# Shaping a minibinder for a response regulator receiver domain

The target was a response regulator receiver domain-containing protein from Oxalobacteraceae: MNQTITPAAANASVAPLRIFLVEDSLAVRDLMIDTLKEIPGVIFAGFAEEEADALKKINAESFDVLILDIELKQGNGMNLLRTLAESHKPLNSLKIIFSNNVSNAFRRAGEKYGVRFFFDKSSEFTKLRDLLAALGTGLPDH

The starting binder had 90 residues: VSGRDLTLEEAYELFREAVRAVGIPDDPEEAPRDLREAFIAEGYPREEVDGNMKVHDDMDTPADKLVVLAFLARMLKRHIEAKRRAEGQQ

Co-folded model of the target and the binder:
């Protein structure tokens, strides 16, 4: 649950965390954007619906968090992750898988490719939201 | 926690069901080649097919390899269905 009544838009003037979303469902993408835009300290800075477009955009600029679906109509998120892990240019982005029906086989593969978190779309959206909220509050005050 | 480990038998049944849905024999030794050829025949980008075969190769256990093969077969099925809708023909 978001911690504030004024979501991420109110905090956008201070270096918010830039989130990149790879998702080919317009309905899922719109739901994620609508739900998460109220989180202070984060913005959705880009998206892609296909593996090749995602790779191009991720290579062209910096993002703090990558949220990736494994199942795409064109391409897949696991091969995107493998390709990024083999890149000569290291990424400091936090990599998150957000996908349906994910087996431990894909969790193990994702960990090899640098994924830190795995969330099931059907049951773990709230956990994803809570993680992003925690990241958006960012800095220790003390 | 987002799942459990499948036994080899459970992984094989998942694999068998998935490949049968796209008309591919349920032989794990041949399925990587059969899937690769089927993807290419259906016009899937070759570089992405090759990358998906490397994901399969990266799995450490036979059960995990079968899970990836099942996933690839379902991906092929979705590709074929999307292609048929886009062609919208007689």
């Amino acid at each position: 649950m978001n911690q504030t009544i004024t979501p991420a838009a109110a905090n956008a003037s201070v270096a918010p965390l830039r989130i990149f979303l790879v998702e080919d469902s317009l309905a899922v993408r719109d739901l994620m954007i609508d739900t998460l835009k109220e989180i202070p300290g984060v913005i959705f800075a880009g998206f892609a619906e296909e593996e090749a477009d995602a790779l191009k955009k991720i290579n062209a600029e910096s993002f703090d968090v990558l949220i990736l679906d494994i199942e795409l109509k064109q391409g897949n998120g696991m091969n995107l992750l493998r390709t990024l892990a083999e890149s000569h240019k290291p990424l400091n982005s936090l990599k998150i898988i957000f996908s349906n029906n994910v087996s431990n086989a894909f969790r193990r593969a994702g960990e090899k490719y640098g994924v830190r978190f795995f969330f099931d779309k059907s049951s773990e959206f709230t956990k994803l939201r809570d993680l992003l909220a925690a990241l958006g509050t960012g800095l220790p005050d003390h | 926690v987002s799942g459990r480990d499948l036994t080899l038998e459970e992984a094989y049944e998942l694999f068998r069901e998935a490949v049968r849905a796209v008309g591919i024999p349920d032989d794990p030794e041949e399925a990587p080649r059969d899937l690769r050829e089927a993807f290419i025949a259906e016009g899937y980008p070759r570089e992405e097919v090759d990358g998906n075969m490397k994901v399969h190769d990266d799995m450490d256990t036979p059960a995990d390899k079968l899970v990836v093969l099942a996933f690839l077969a379902r991906m092929l099925k979705r590709h074929i269905e999307a292609k048929r809708r886009a062609e919208g023909q007689q």

The site on the target ran from a loop spanning Ile70 to Asn76, past helical Met78, Asn79 and Arg82, to a helix bearing Ala105, Phe106, Arg108, Ala109, Lys112 and Tyr113. The binder approached it with its third and fourth helices and several loops.

Every structure and outcome here came from computer prediction, with no experimental check. Each candidate was built from, and compared with, the best design so far, called the current lead.

## 1. Met59Tyr and Met75Gln

We began with two binder methionines. Met59, in a loop, lay against the target's Ala109, and Met75, on helix 4, against its Asn76.

Replacing both was predicted to be severely damaging. The model could no longer place the binder reliably. A rigid tyrosine may have fitted poorly over the alanine, but either mutation could have been responsible.

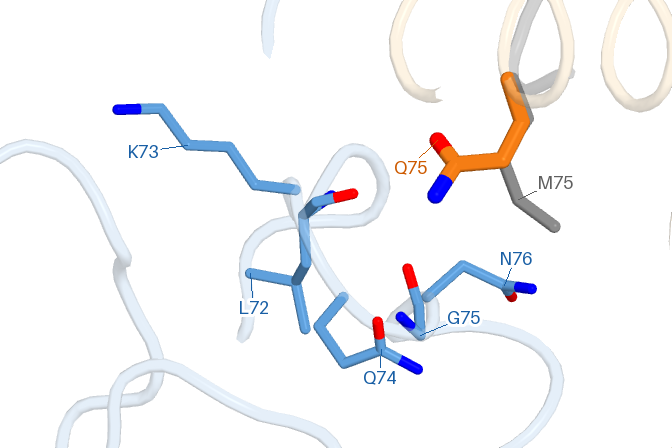
Met75Gln laid onto the earlier pose near target Gly75 and Asn76, with the old side chain gray, the new one orange and target residues blue. These views use one predicted model apiece and draw its polar contacts as dashes; the text follows the consensus of the predictions, so the two can differ.

## 2. Glu48Asn and Val67Tyr

The binder's Glu48, on helix 3, hydrogen-bonded to target Gln74 but sat near another negative charge, target Glu51. Val67, on helix 4, touched target Ala105.

This pair was predicted to be tolerated, and the current lead stayed. Asn48 hydrogen-bonded to Glu51, while Tyr67 bonded to target Asn101 and covered Ser103, Ala105 and Phe106. Those extra contacts brought no net gain.

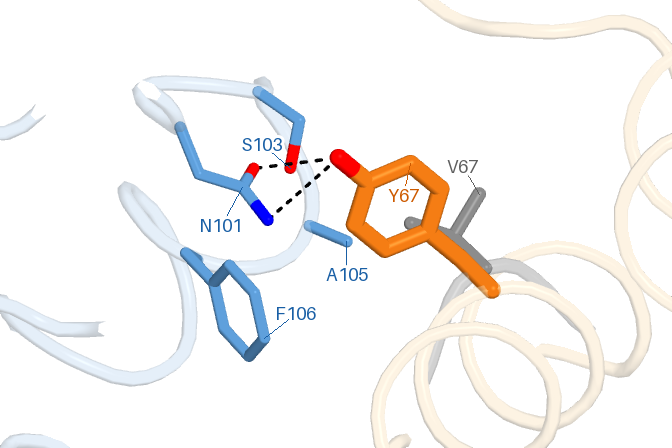
Val67Tyr with target Asn101, Ser103, Ala105 and Phe106.

## 3. Glu48Met, Met75Gln and Gln89Leu

Again, binder Glu48 faced the target's Glu51 and Gln74, and Met75 its Asn76. Gln89, at the end of helix 4, had no lasting target contact.

The combination was predicted to be strongly advantageous and became the current lead. Met48 rested against Glu51 and Gln74, and binder Tyr44 also settled against Gln74. Gln75 hydrogen-bonded to Asn76 and the target's Gly75 backbone, while Leu89 stayed clear. Relieving charge repulsion and satisfying a polar loop were both plausible contributions. The result also shifted suspicion in candidate 1 toward Met59Tyr.

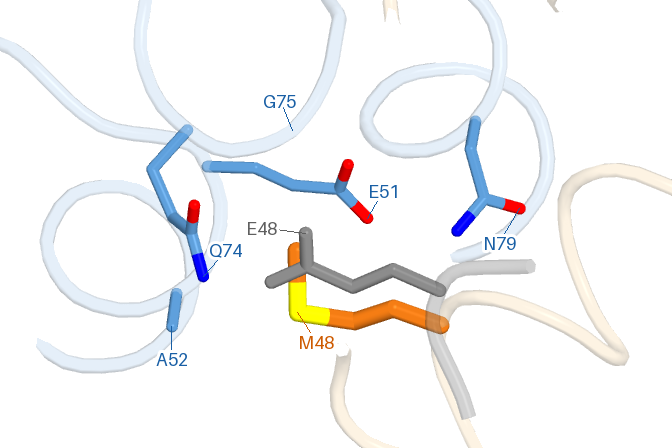
Glu48Met with target Glu51, Ala52 and Gln74.

## 4. Val1Lys and Gly3Val

In the binder's N-terminal loop, Val1 held no regular contact, and Gly3 only grazed target Val102, Asn104 and Arg107.

Together these mutations were predicted to be advantageous, and both were carried forward. Lys1 hydrogen-bonded through its backbone to target Asp120, and Val3 nestled against Val102. Giving a flexible tail a small hydrophobic anchor may have helped, although the two effects were not separated.

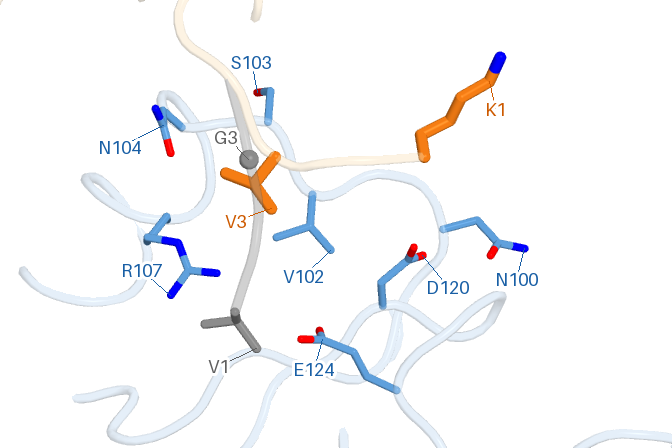
Gly3Val and Val1Lys with target Val102, Asn104, Arg107 and Asp120.

## 5. Lys54Val, Asp64Tyr and Phe71Met

Binder Lys54, on helix 3, lay against the similarly charged target Arg82. On helix 4, Asp64 touched target Ala105 and formed a salt bridge with Arg108, while Phe71 contacted Ile70, Asn76 and Phe106.

The prediction was heavily damaging, with no dependable binding arrangement. Losing a salt bridge and an aromatic ring probably outweighed any relief from separating like charges.

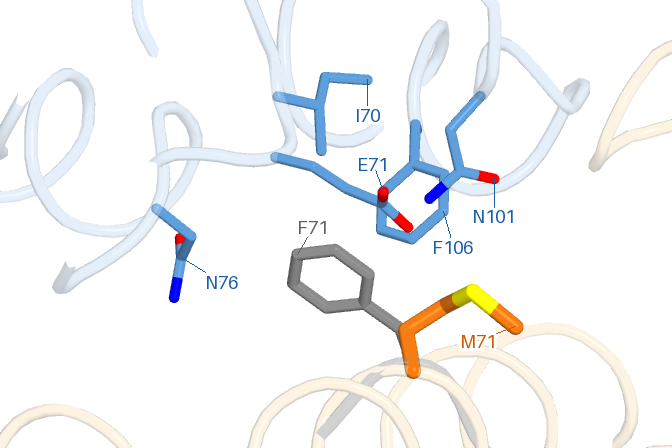
Phe71Met laid onto the earlier pose, with target Ile70, Asn76 and Phe106.

## 6. Asp58Ser, Met59Lys and Asp64Gln

Asp58, ending the binder's helix 3, hydrogen-bonded to target Tyr113 and leaned against it. Binder Met59 covered target Ala109, and Asp64 met Ala105 and Arg108.

This candidate was predicted to be very damaging, and its position on the target became uncertain. It removed two negative charges and added a positive one near the target's Arg108 and Lys112, a likely electrostatic mismatch.

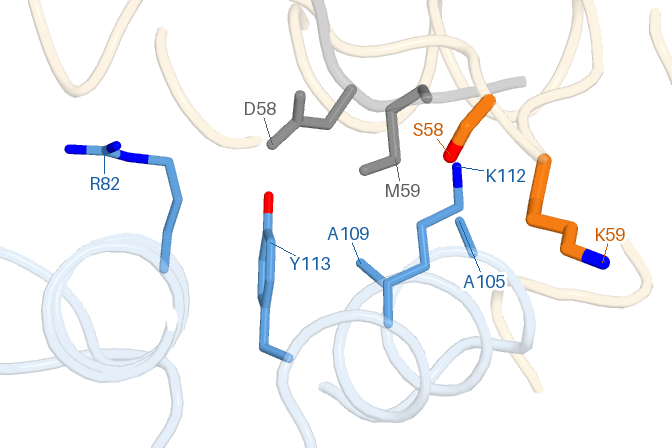
Asp58Ser and Met59Lys laid onto the earlier pose, with target Ala109, Lys112 and Tyr113.

## 7. Arg4Val and Phe71Asn

Arg4, in the binder's tail, merely brushed target Asn104. Binder Phe71 sat among the target's Ile70, Asn76 and Phe106.

The two mutations were predicted to be highly damaging. Val4 made backbone hydrogen bonds with Asn104. Asn71 bonded to target Glu71 and still touched Phe106, as binder Val68 now did, but it lost Ile70 and Asn76. The new hydrogen bonds probably could not replace the ring's broad nonpolar surface.

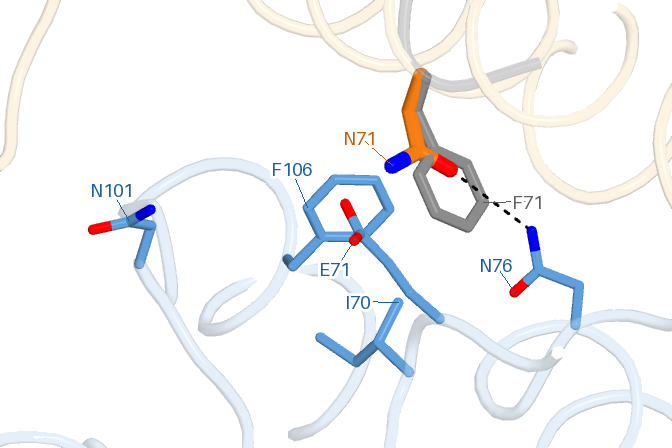
Phe71Asn with target Ile70, Glu71, Asn76 and Phe106.

## 8. Asp58Tyr, Arg74Phe and Arg78Met

Binder Asp58 engaged target Tyr113. On helix 4, Arg74 and Arg78 both formed salt bridges with target Glu71, and Arg78 also reached the target's Asp24 and Leu72 backbone.

Severe damage was predicted, and no trustworthy complex emerged. Hydrophobic replacements would have left an acidic patch without partners, though the tyrosine could also have been at fault.

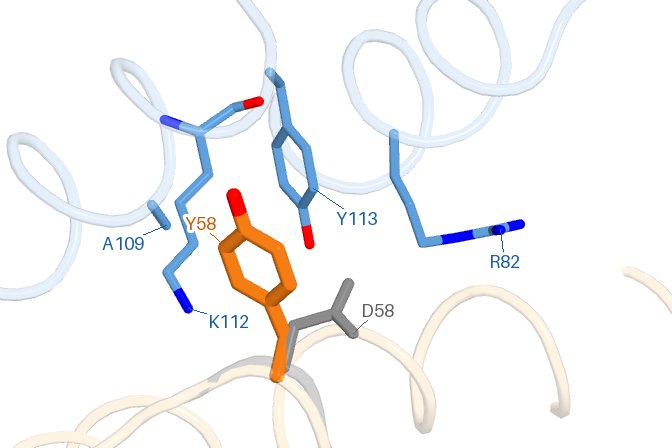
Asp58Tyr laid onto the earlier pose, with target Arg82, Lys112 and Tyr113.

## 9. Met48Gln, Val55His and Asp64Ala

The binder's Met48 touched target Glu51 and Gln74. Val55, on helix 3, fitted against target Met78, Asn79 and Arg82, and Asp64 met Ala105 and Arg108.

These mutations were predicted to be deeply damaging, leaving the docking unresolved. Histidine may have been too large or polar for the valine's place, and alanine could not keep the salt bridge to Arg108.

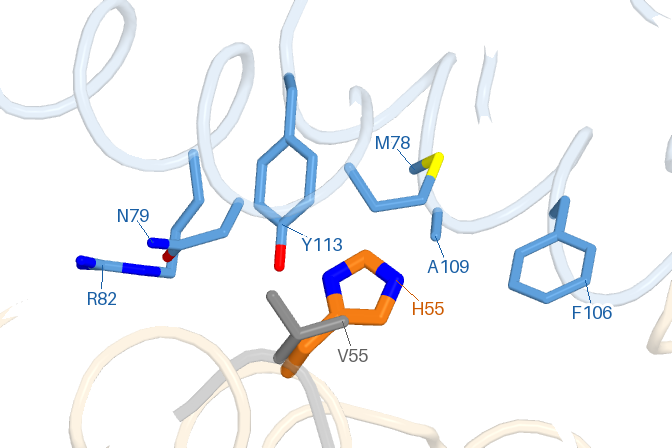
Val55His laid onto the earlier pose, with target Met78, Asn79 and Arg82.

## 10. Gln75Met

Here the binder's original methionine returned, replacing the glutamine that hydrogen-bonded to target Asn76 and the Gly75 backbone.

On its own, this reversal was predicted to be strongly damaging. Met75 still touched both residues, and binder Phe71 gained contact with target Glu71, but the hydrogen bonds were gone. Since the two side chains are similar in size, the amide's bonding to the loop was the likely difference.

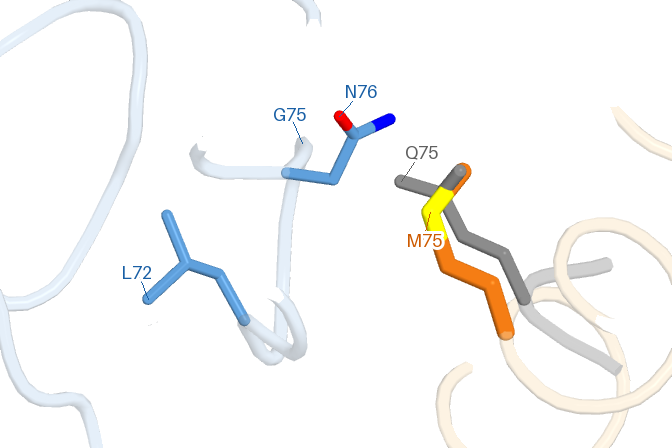
Gln75Met with target Leu72, Gly75 and Asn76.

## 11. Met48Gln and Val55Ile

Both positions lay on the binder's helix 3, with Met48 against target Glu51 and Gln74, and Val55 against Met78, Asn79 and Arg82.

The pair was predicted to be tolerated, without displacing the current lead. Gln48 kept Glu51, and Ile55 kept Met78 and Asn79. Their contacts with Gln74 and Arg82 lapsed, as did binder Tyr44's with Gln74. An uncharged residue at 48 and a branched hydrophobic one at 55 apparently sufficed, pointing to Val55His or Asp64Ala in candidate 9.

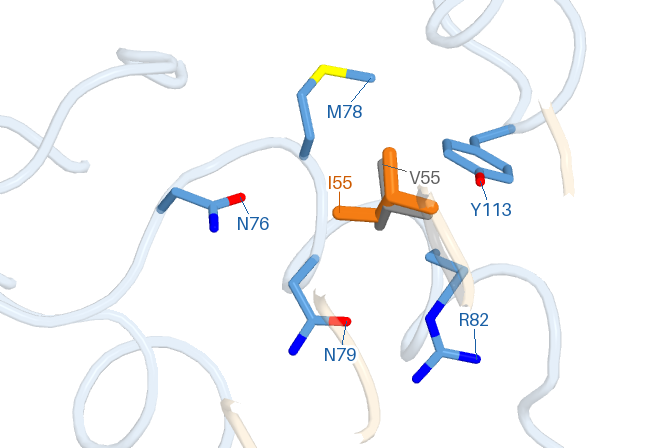
Val55Ile with target Met78, Asn79 and Arg82.

## 12. Asp5Leu, Val55Asn and Met59Trp

Asp5, in the binder's tail, hydrogen-bonded to target Asn104 and paired with Arg108. Binder Val55 met target Met78, Asn79 and Arg82, and Met59 met Ala109.

A very damaging outcome was predicted, with no credible placement of the binder. The lost salt bridge, the polar group beside Met78 and the bulky ring over Ala109 were all possible causes.

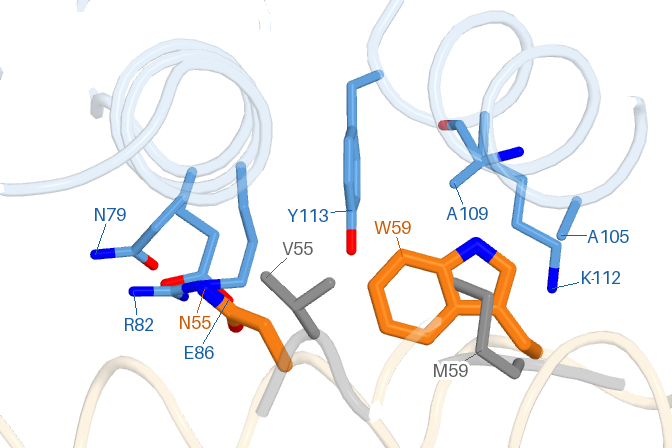
Val55Asn and Met59Trp laid onto the earlier pose, with target Asn79, Arg82 and Ala109.

## 13. Val68Phe

Val68, on the binder's helix 4, only just reached target Phe106.

The mutation was predicted to be advantageous, making this the current lead. Phe68 lay against both Met78 and Phe106 of the target, probably filling hydrophobic space that valine had left open. Elsewhere, binder Met48 gained target Ala52, Met59 gained Ala105 and Phe71 gained Glu71, while Asp5 lost its hydrogen bond to Asn104.

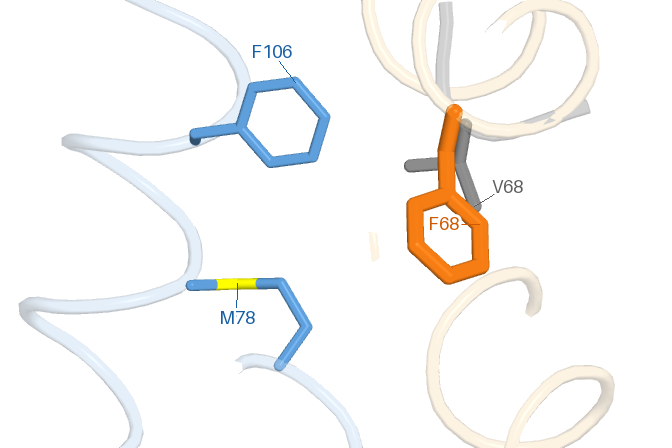
Val68Phe with target Met78 and Phe106.

## 14. Val3Phe

Back in the binder's tail, Val3 rested on target Val102.

Phenylalanine was predicted to be tolerated there, and was not carried forward. It kept Val102 and added target Arg107 and Phe118. At this flexible edge, extra surface seemed to count for little.

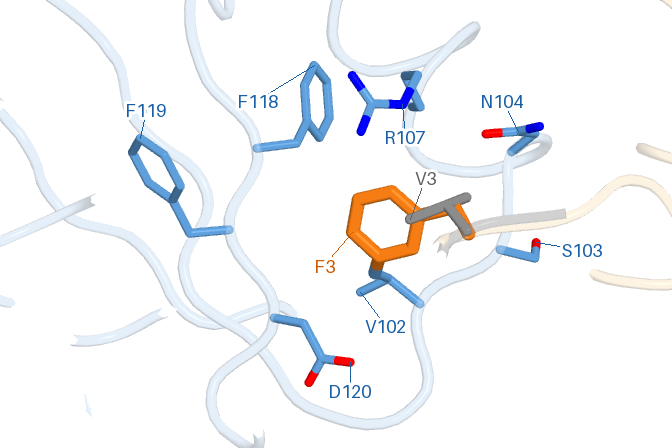
Val3Phe with target Val102, Arg107 and Phe118.

## 15. Val3Thr and Arg4Glu

Binder Val3 touched target Val102, while its neighbor Arg4 skimmed Ser103 and Asn104.

The prediction hardly moved: both were tolerated together, and the current lead stood. Thr3 preserved the Val102 contact, presumably because threonine resembles valine in shape. Glu4 made only glancing contact with Asn104.

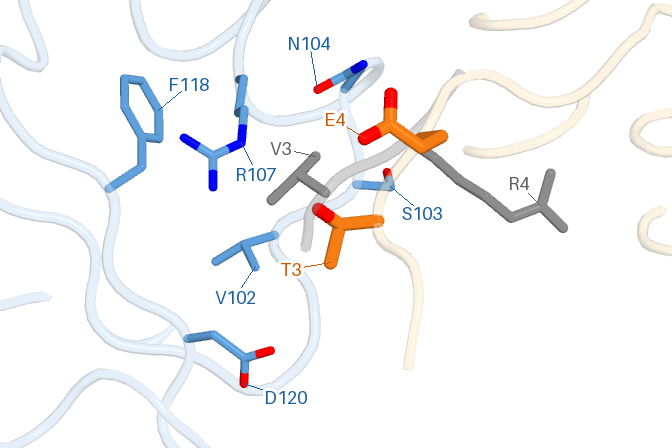
Val3Thr and Arg4Glu with target Val102, Ser103 and Asn104.

## 16. Lys1Leu, Val3Ser and Phe71His

By now binder Lys1 only grazed target Asp120. Val3 sat on target Val102, and Phe71 contacted Ile70, Glu71, Asn76 and Phe106.

This set was predicted to be damaging. Leu1 had no lasting contact, and Ser3 traded Val102 for a backbone hydrogen bond to Asn104. His71 kept Glu71 and Phe106 and bonded to Asn76, but lost Ile70. Binder Tyr44 also lost its bond to the target's Gly75 backbone. Reduced hydrophobic contact at 3 or 71 was a reasonable explanation.

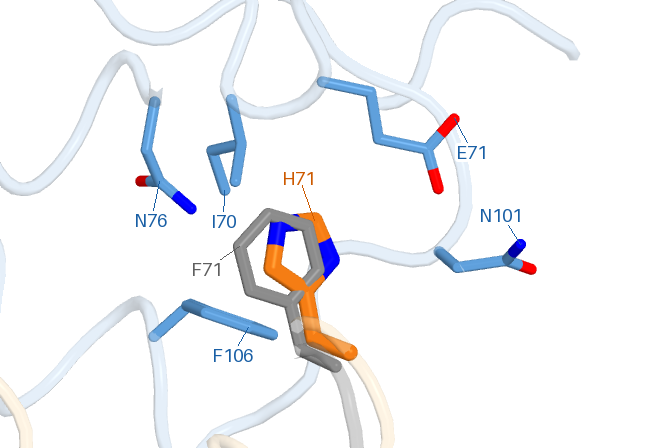
Phe71His with target Ile70, Glu71, Asn76 and Phe106.

## 17. Val67Ala

Val67, on the binder's helix 4, lay against target Ala105.

Shortening it was predicted to be damaging. Ala67 scarcely reached Ala105, binder Met59 lost that residue too, and Val3 left target Val102, although Asp5 regained its bond to Asn104. With tyrosine tolerated earlier, this position seemed to need enough bulk to span the gap.

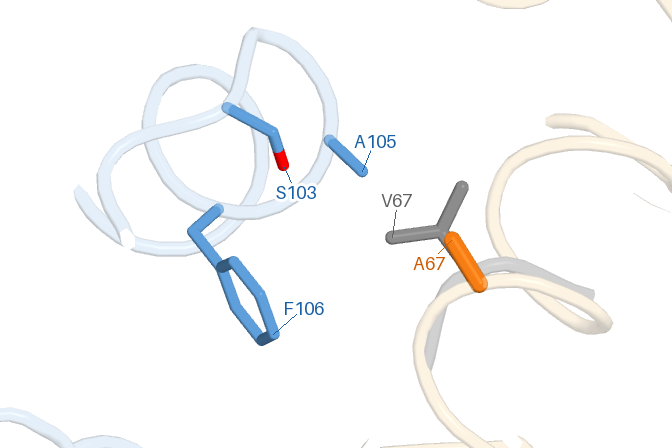
Val67Ala with target Ser103, Ala105 and Phe106.

## 18. Arg4Glu

This time the binder's Arg4, lightly touching target Ser103 and Asn104, was changed alone.

The charge reversal was predicted to be tolerated, leaving the current lead in place. Glu4 just brushed Asn104, so the side chain probably contributed little with either charge.

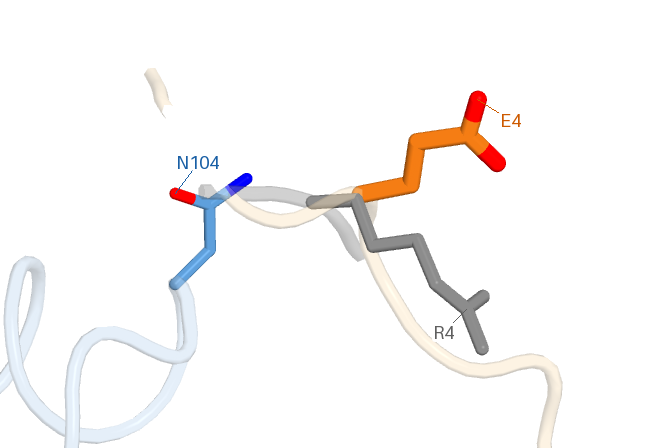
Arg4Glu with target Asn104.

## 19. Asp58Glu

Binder Asp58 hydrogen-bonded to target Tyr113, lay against it, and bonded through its own backbone to target Lys112.

Even with the charge conserved, the mutation was predicted to be damaging. Glu58 kept both hydrogen bonds but no longer nestled against Tyr113. Binder Met59 lost target Ala109, while Tyr44 and Gln75 lost their bonds to Gly75 and Asn76, respectively. The longer side chain may have nudged the whole binder out of position.

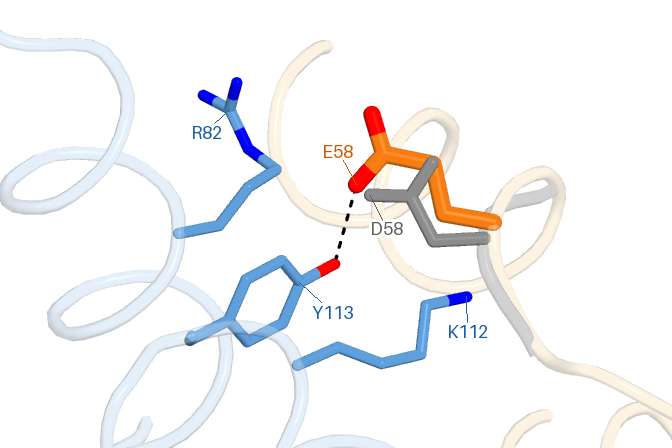
Asp58Glu with target Arg82, Lys112 and Tyr113.

## The resulting design

The best design overall was candidate 13: KSVRDLTLEEAYELFREAVRAVGIPDDPEEAPRDLREAFIAEGYPREMVDGNMKVHDDMDTPADKLVFLAFLARQLKRHIEAKRRAEGLQ

It carried Val1Lys, Gly3Val, Glu48Met, Val68Phe, Met75Gln and Gln89Leu. It was predicted to be far better than the start, with a confidently modelled interface.

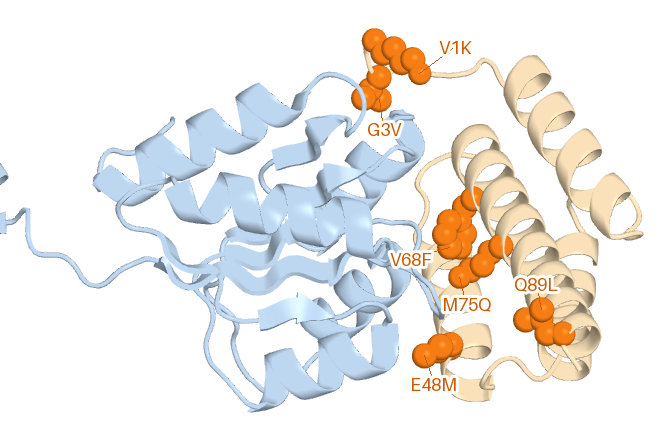
The final complex, with the target pale blue, the binder pale orange and side chains that differ from the start as orange spheres.

## What this target wanted from a binder

The predictions favored a hydrophobic center with well-matched polar edges. On the binder, that meant Phe68 against target Met78 and Phe106, and at least valine's bulk at 67 over Ala105. Single mutations supported these choices, as they did Gln75 for bonding to the target's Gly75–Asn76 loop and a short aspartate at 58 beside its Tyr113.

Evidence from combined mutations was less direct. It favored binder Phe71 near target Ile70 and Phe106, valine or isoleucine at 55, methionine at 59 and an uncharged residue at 48, facing target Glu51. It also favored keeping binder Asp5 and Asp64 opposite target Arg108, and binder Arg74 and Arg78 opposite target Glu71. The tail was more permissive, accepting valine, threonine or phenylalanine at 3 and either charge at 4.

The predictions argued against polar residues at binder positions 55 and 71, large rings or lysine at 59, and stripping charges from salt bridges. Extra contacts alone did not reliably help; the side chain's size and chemistry had to suit its place on the target.